# Fitting a nanobody to the strands of a YwpF-like protein

A protein surface that mixes hydrocarbon with charged and hydroxyl groups poses a double problem. A binder gains by covering the nonpolar side chains, but any polar group it buries needs a partner to replace the water it loses. The target here, a YwpF-like protein from Bacillaceae, presents such a surface across its strands and neighbouring loops.

Target sequence: MKTFKLVSLALIEENKNRPIPLIDGLIINKELDEQWLVEAYVPKDNLVLFENLVNSEELIPIQTIISKPTNDPATFHARVKHISVMEEHISVLFDAQLFRRNNSFHVDLLSSLVGEGLAGDELLSQFITRSKDDTTKPQTAKS

Starting nanobody: EVQLVESGGGVVQPGGSLRLSCVASRIDVIFRTMAWYRQTPGNQRDWLATILLADRKKYADSVKGRFTVSRDNAKNTVYLQMNSLRPEDTALYYCRDDMSGYWGQGTLVTVSS

Predicted starting complex, target first:
């Protein structure tokens, strides 16, 4: 089991980030099938937000900064597993999987395009185009 | 099924000390958020202390500086060390695995003059 300091946390909502005011936080690599725990200790006024997420059992993207403030952000796909309520604070526990840029989406897309027989510049062009269509708002308007 | 068994309660004079134990089975306490609560008759259970992952510890203001939560992973046990006990600390004390929501049966602490 490896533990790391959670320096910052944001929820990713419709291509924008909602920063969460961390008082303290921890990230744990459970070393089992790339499972992670993310624990955020935050002011109690965040309770309703996270209760809604527990109740929905929604898998959400979260953006973190781990160990040092200068590190690159790491994104997880996470579900709020539990909320511990204390006097003025809550501890929010997420089950999470680390989302990497070269994860299954991009590998699957690339594999599909190779399977269609695309190569070289055409492969790269289609990969870029279809990556944009799938990741954000459906329209990438050119003006 | 999670099982939690508290022990170490008893009668103690004001200013005294007690150490409560919570032995867990079917879970590993190292991977859990474990908490202590207490209850007096006719009232809700009051949160006292939580030991978070990686042994980070949080306390209610009423017990901060007097109570210490800890765990021994080899014995699969969570402790509450209670010092400088006061009559208002008289209560039934419960251990809880916050992640599963399971409670122990409680151990009685009486602080009497």
């Amino acid at each position: 089991m490896k533990t790391f300091k959670l320096v910052s946390l944001a929820l990713i909502e419709e291509n924008k980030n909602r920063p969460i005011p961390l008082i303290d936080g921890l990230i744990i690599n459970k070393e089992l099938d790339e499972q992670w725990l993310v624990e955020a200790y935050v002011p109690k006024d965040n309770l309703v937000l996270f209760e809604n997420l527990v109740n929905s059992e929604e898998l959400i993207p979260i953006q973190t900064i781990i160990s040092k403030p200068t590190n690159d952000p790491a994104t997880f796909h996470a579900r709020v597993k539990h909320i511990s309520v204390m006097e003025e604070h809550i501890s929010v526990l997420f089950d999470a999987q680390l989302f990497r840029r070269n994860n299954s989406f991009h590998v699957d897309l690339l594999s599909s395009l190779v399977g269609e027989g695309l190569a070289g510049d055409e492969l790269l062009s289609q990969f870029i185009t279809r990556s944009k269509d799938d990741t954000t708002k459906p329209q990438t308007a050119k003006s | 099924e999670v099982q939690l068994v508290e022990s170490g309660g008893g009668v103690v004079q004001p200013g005294g000390s007690l150490r409560l134990s919570c032995v867990a089975s079917r879970i590993d306490v190292i991977f859990r958020t474990m908490a202590w609560y207490r209850q007096t008759p006719g009232n809700q259970r009051d949160w006292l202390a939580t030991i978070l992952l990686a042994d980070r510890k949080k306390y209610a203001d009423s017990v901060k500086g007097r109570f210490t939560v800890s765990r021994d992973n080899a014995k699969n046990t969570v402790y509450l060390q209670m010092n400088s006990l006061r009559p208002e600390d008289t209560a039934l004390y419960y251990c809880r695995d916050d992640m599963s929501g399971y409670w122990g049966q409680g151990t009685l602490v009486t602080v009497s003059s």

All structures and effects described here are computed rather than measured, with each outcome resting on how a model rates the predicted interface. Residues are numbered sequentially along each chain, not by an antibody scheme.

The nanobody's three binding loops, CDR1 to CDR3, all touch the target. In CDR1, I30 and F31 lie against target M1. In CDR2, L53 and A54 cover target L26, I28 and L37, while R56 forms salt bridges to target D24 and E39. In CDR3, D98 and M99 meet target H82, S84 and L93. Each mutant is made from the current lead, the best design so far, beginning with this one.

## 1. T50Q, L52Q, K58L and M99I

These four swaps make predicted affinity much lower. In the current lead, L52 rests on target E39, T50 and K58 touch target M86, and K58 pairs with target D24. The mutant has no reliable pose, so the loss cannot be traced to any one of these contacts.

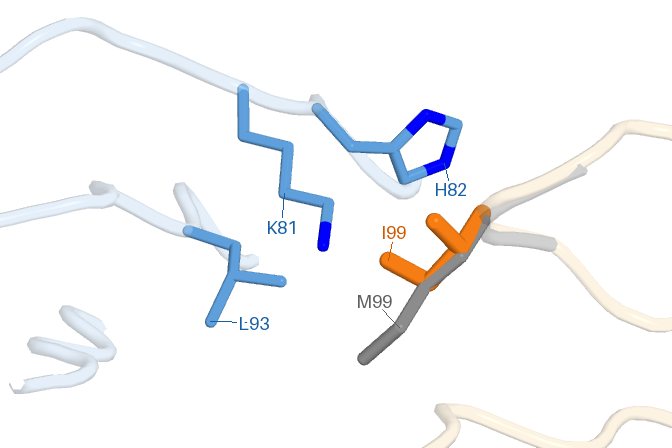
M99I near target K81, H82 and L93, with the mutant laid onto the earlier pose, the old side chain gray, the new one orange and target residues blue. Each close-up shows one of several predicted models, with close polar atoms joined by dashes; the text goes by what most predictions agree on, which may be fewer bonds.

## 2. T50P, L53I, A54R and D98E

Predicted affinity falls steeply with this set, and the mutant cannot be placed with confidence. Proline may distort the backbone where T50 meets target M86, and arginine brings a long, charged side chain to the spot where A54 touches target L26. Both explanations are conjecture.

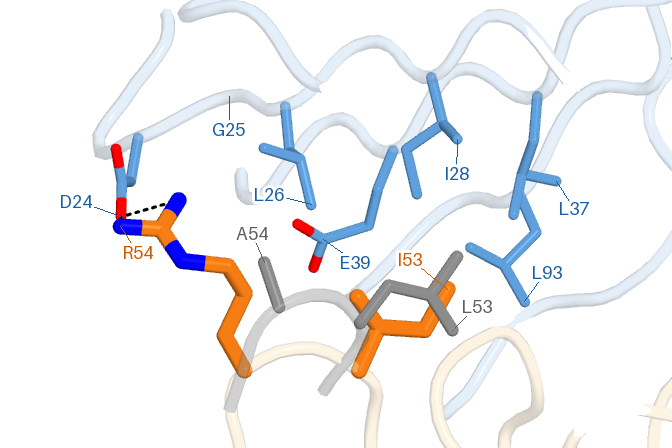
L53I and A54R with target D24, L26, I28, L37 and E39.

## 3. F31E, L53A, A54G and D98E

This mutant's predicted affinity is far below the current lead's. No dependable structure emerges, but the swaps remove hydrocarbon that covers target M1, L26, I28 and L37. Losing that nonpolar cover is a plausible cause.

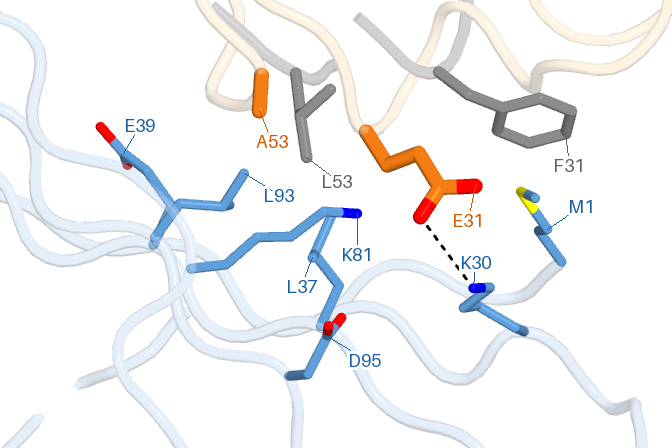
F31E and L53A with target M1, K30, L37, E39 and L93.

## 4. T50N, A54S, R56S and D98E

Together these swaps give much lower predicted affinity and leave the pose uncertain. Serine is too short and lacks the charge to reproduce the salt bridges from R56 to target D24 and E39, although the other swaps may also contribute.

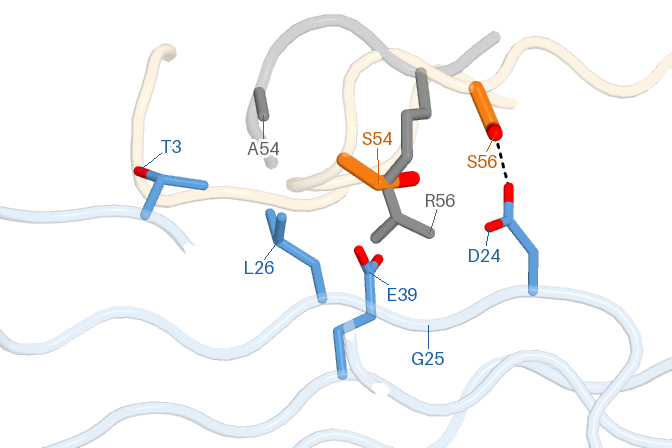
R56S and A54S with target T3, D24, L26 and E39.

## 5. L52V

L52V alone lowers predicted affinity sharply. Leucine lies against target E39, whereas the shorter valine only grazes target E39, S84 and S91. The nanobody shifts, gaining contacts such as F31 with target I28, but W47 and T50 leave target M86. Leucine's extra reach may help to seat the loop.

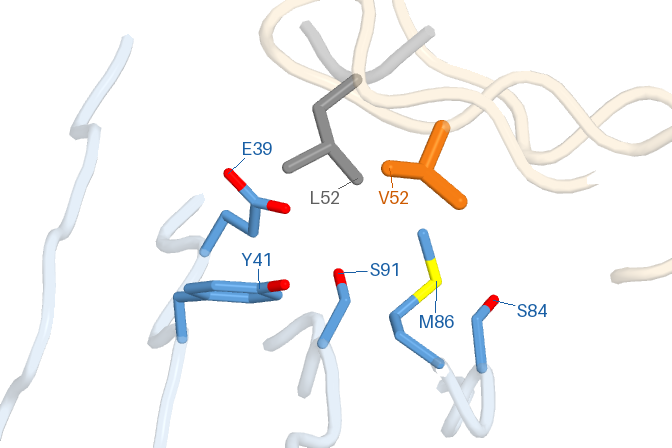
L52V with target E39, Y41, S84, M86 and S91.

## 6. F31L, A54Q and M99L

With these three swaps, predicted affinity is lower. L31 keeps the contact with target M1, and Q54 stays on target L26 while adding a hydrogen bond to target T3. However, residue 99 moves from target L93 to K81, and binder I30 loses target M1. The new hydrogen bond apparently does not repay the lost packing.

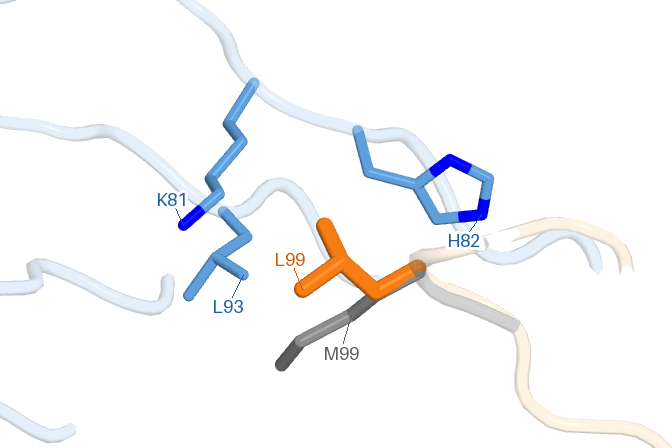
M99L with target K81, H82 and L93.

## 7. L53Y, Y59I and M99F

Much lower predicted affinity follows from this combination, with no trustworthy pose. L53 normally sits on target I28 and L37, and M99 on target L93, so aromatic rings may be too bulky there. Y59 only brushes target E87, but its replacement could affect the nanobody's own structure.

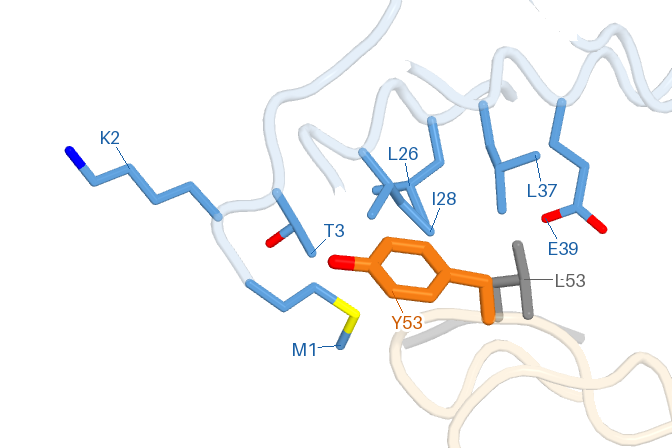
L53Y laid onto the earlier pose, near target L26, I28, L37 and E39.

## 8. T33A, L52Q and R56L

These swaps cause a large drop in predicted affinity. All three original residues lie near target E39, and leucine cannot retain the salt bridges of R56. That acid may be left without a suitable partner, though the mutant's placement is too uncertain to show it.

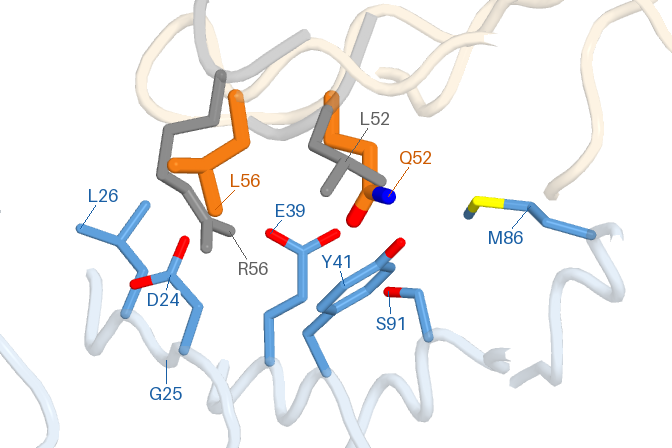
R56L and L52Q laid onto the earlier pose, near target D24, E39, Y41 and M86.

## 9. F31L, L53W, R56Y and Y59F

Predicted affinity is far lower for this mutant, which has no well-defined binding mode. Tryptophan may crowd target I28 and L37, and tyrosine removes the positive charge facing target D24 and E39. The starting nanobody remains the current lead.

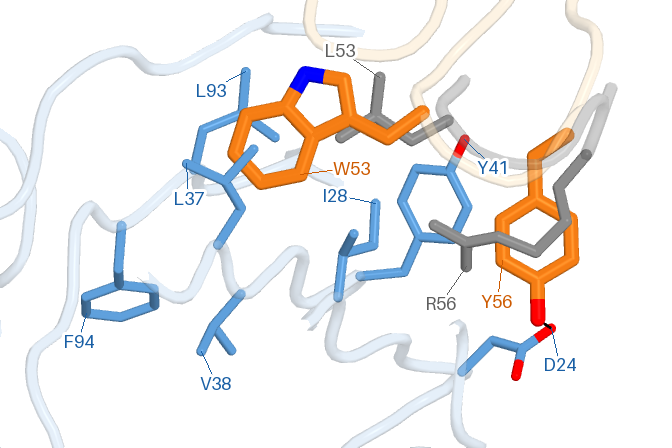
L53W and R56Y with target D24, I28, L37 and Y41.

## 10. F31L, T33H and A54I

With these three swaps, predicted affinity is higher. Where T33 scarcely reaches the surface, H33 hydrogen-bonds to target E39, S84 and S91 and lies against target H82 and L93. Histidine can both donate and accept hydrogen bonds, which suits this cluster of acid and hydroxyl groups.

I54 extends alanine's contact with target L26 to D24, G25, E39 and Y41, and its backbone bonds to target E39. L31 adds target I28 and L37. The pose shifts, bringing L52 onto target Y41, M86 and S91 as W47 and T50 leave target M86. No single swap can be credited, and all three pass into the current lead.

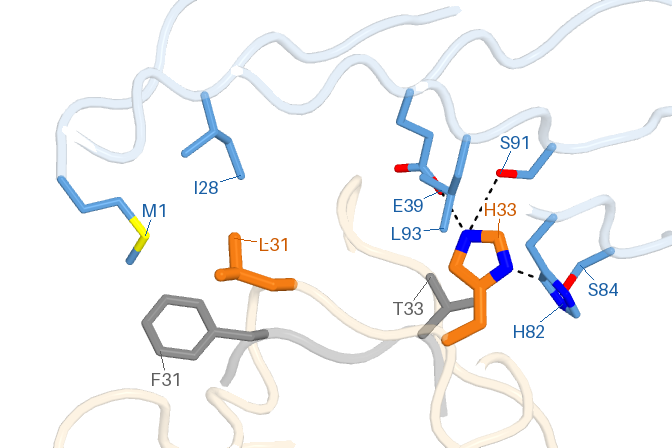
T33H and F31L with target M1, I28, E39, S84 and S91.

## 11. L52M

The single swap L52M gives much lower predicted affinity. Methionine keeps target M86 but exchanges target Y41 and S91 for E39. Although W47 and T50 regain target M86, L31 loses target I28 and L37, and H33 loses target H82. As with valine, being nonpolar seems insufficient without leucine's shape.

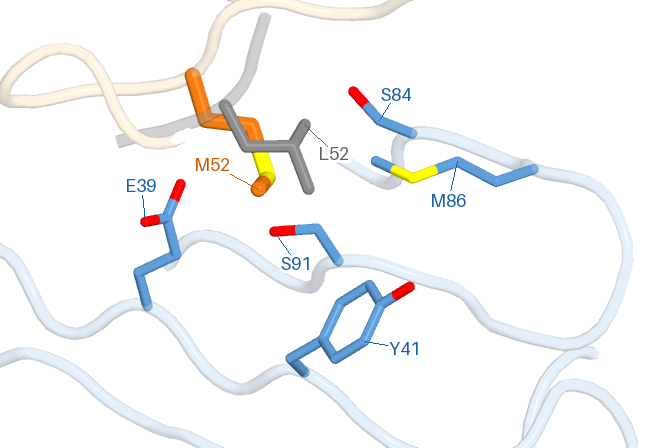
L52M with target E39, Y41, S84, M86 and S91.

## 12. K58G

K58G raises predicted affinity. Since the shift in mutant 10, K58 has touched target M86 without its original salt bridge. Glycine makes little contact there, but T50 returns to target M86, while I30 leaves target M1. Removing a long, unpaired lysine may let the neighbouring residues settle better. This mutant becomes the current lead.

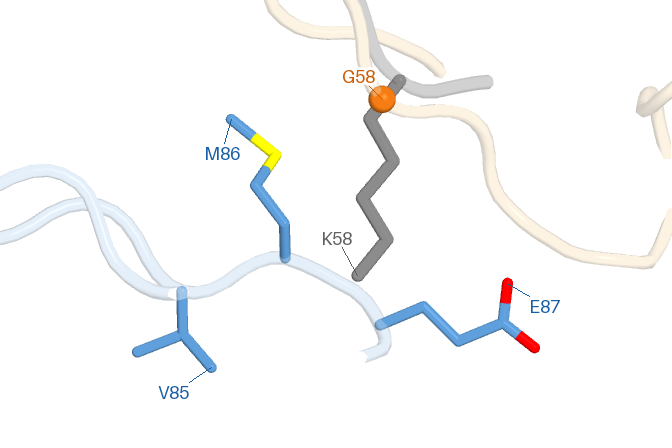
K58G with target V85, M86 and E87.

## 13. R32Y, D55G, D98E and M99I

Predicted affinity is essentially unchanged by these swaps, and they are not kept. Positions 32 and 55 make no persistent target contact before or after, and residue 98 still only skims target H82. I99 preserves methionine's contacts with target K81, H82 and L93. H33 loses target L93, at no evident net cost.

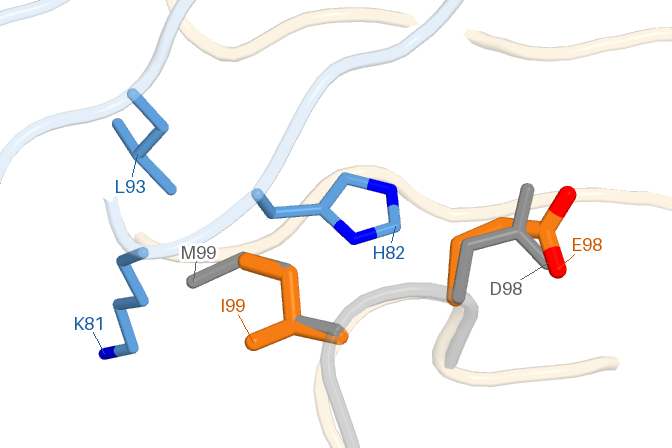
M99I and D98E with target K81, H82 and L93.

## 14. H33R

H33R leaves predicted affinity far lower. Arginine forms a salt bridge with target E39 and hydrogen bonds to target H82, S84 and S91, but it gives up histidine's packing against target H82, S84 and L93. Binder L53 also loses target L93. The fit of a compact ring appears to matter more here than an added charge pair.

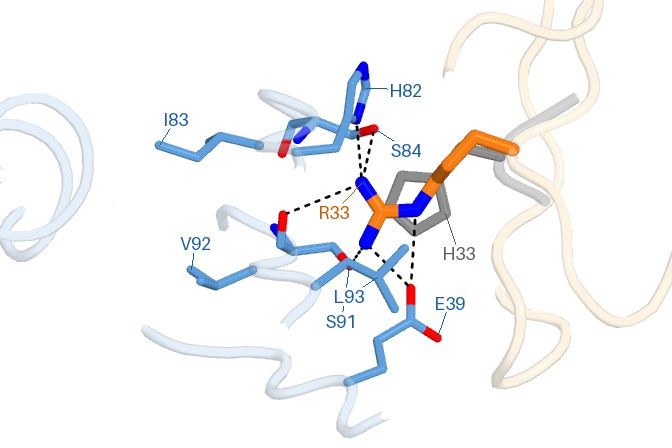
H33R with target E39, H82, S84, S91 and L93.

## 15. L53I, G58D and M99L

This set holds predicted affinity about level, so the current lead stands. I53 loses target L37 and the backbone bond to target E39, L99 loses target K81, and H33 loses its bond to target S84. D58 gains packing on target M86 and a bond to the backbone of target E87, despite their like charges. The gains and losses may roughly cancel.

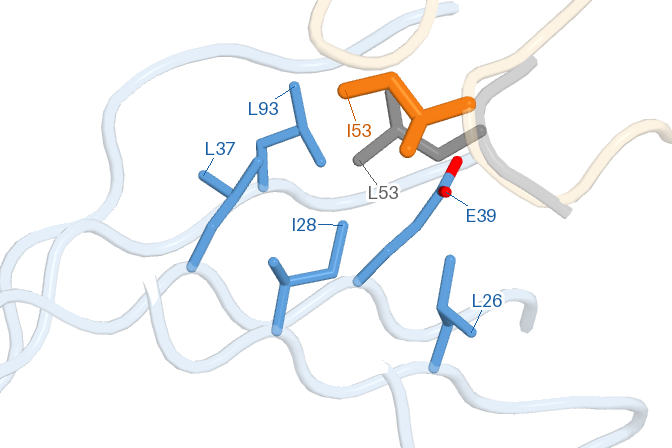
L53I with target L26, I28, L37, E39 and L93.

## 16. H33Q, G58Y, D98E and M99E

The result of these four swaps is lower predicted affinity. Q33 retains the hydrogen bonds to target E39, S84 and S91 but not the ring's packing. L31 also loses target I28 and L37, and L52 loses target Y41. New polar links, from Y58 to target D24, E98 to target H82 and E99 to target K81, seem unable to compensate.

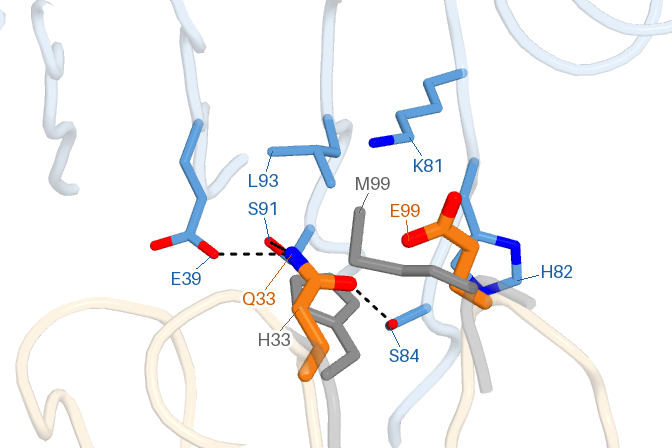
H33Q and M99E with target E39, K81, S84 and S91.

## 17. V29I, R32Y, K57T and M99V

Predicted affinity rises with these swaps, and all four enter the current lead. Positions 29, 32 and 57 have no lasting target contact in either form. V99 keeps target K81 and H82 but releases target L93, and I30 regains target M1. These small changes do not clearly explain the gain.

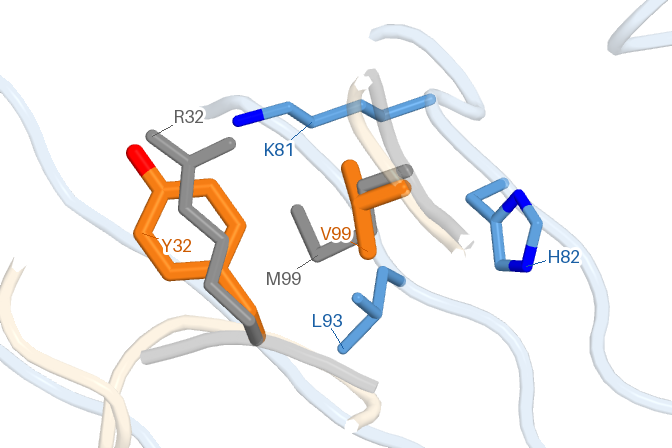
M99V and R32Y with target K81, H82 and L93.

## 18. L31M, L52D and R56V

This combination sends predicted affinity much lower and yields no credible pose. Aspartate would put a charge where L52 meets target Y41 and M86, and valine cannot replace the salt bridge from R56 to target D24. Either could be costly, and a contribution from L31M cannot be excluded.

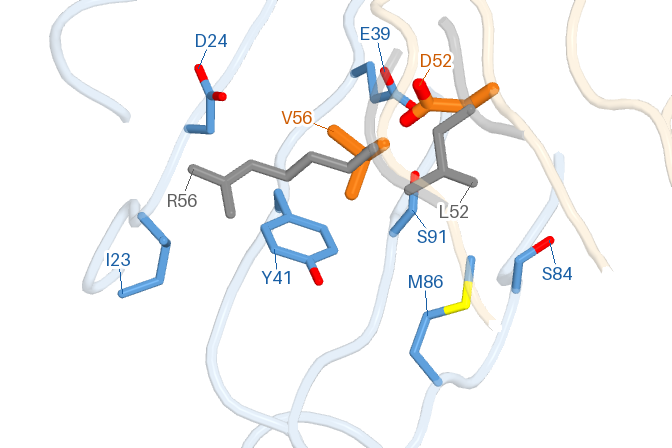
L52D and R56V laid onto the earlier pose, near target D24, E39, Y41 and M86.

## The resulting design

The best design overall is mutant 17, with far higher predicted affinity than the start and a confidently modelled interface. It carries V29I, F31L, R32Y, T33H, A54I, K57T, K58G and M99V.

Final sequence: EVQLVESGGGVVQPGGSLRLSCVASRIDIILYHMAWYRQTPGNQRDWLATILLIDRTGYADSVKGRFTVSRDNAKNTVYLQMNSLRPEDTALYYCRDDVSGYWGQGTLVTVSS

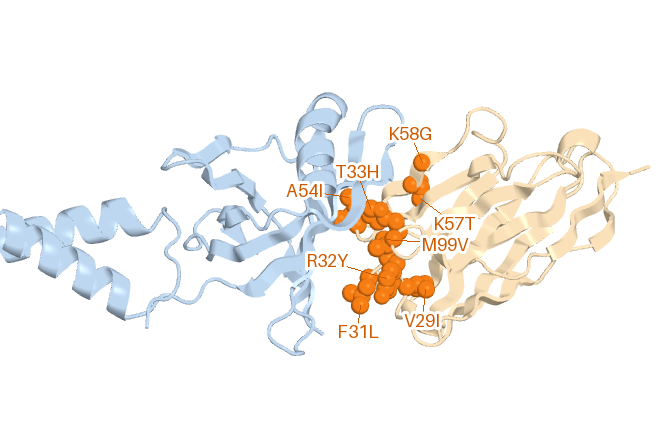
The whole final complex, with the target pale blue, the binder pale orange and the side chains that differ from the start as orange spheres.

## What this target wants from a binder

The predictions favor a compact polar ring surrounded by well-fitted aliphatic side chains. Histidine at binder position 33 combines packing with hydrogen bonds to target E39, S84 and S91. Leucine at 52 covers target Y41 and M86, and neither valine nor methionine substitutes for it. L31, L53 and I54 cover the nonpolar patch of target M1, L26, I28, L37 and L93, while the backbone at 53 and 54 also bonds to target E39.

Around this core, the favored design keeps R56 paired with target D24, has glycine rather than lysine at 58, and places a modest nonpolar residue at 99 against target K81 and H82.

The predictions argue against arginine at 33 and, more generally, against trading close packing for extra polar links. Polar residues at 52, aromatic rings at 53 and removal of R56 also look unfavorable, although that evidence comes only from mutants with several swaps.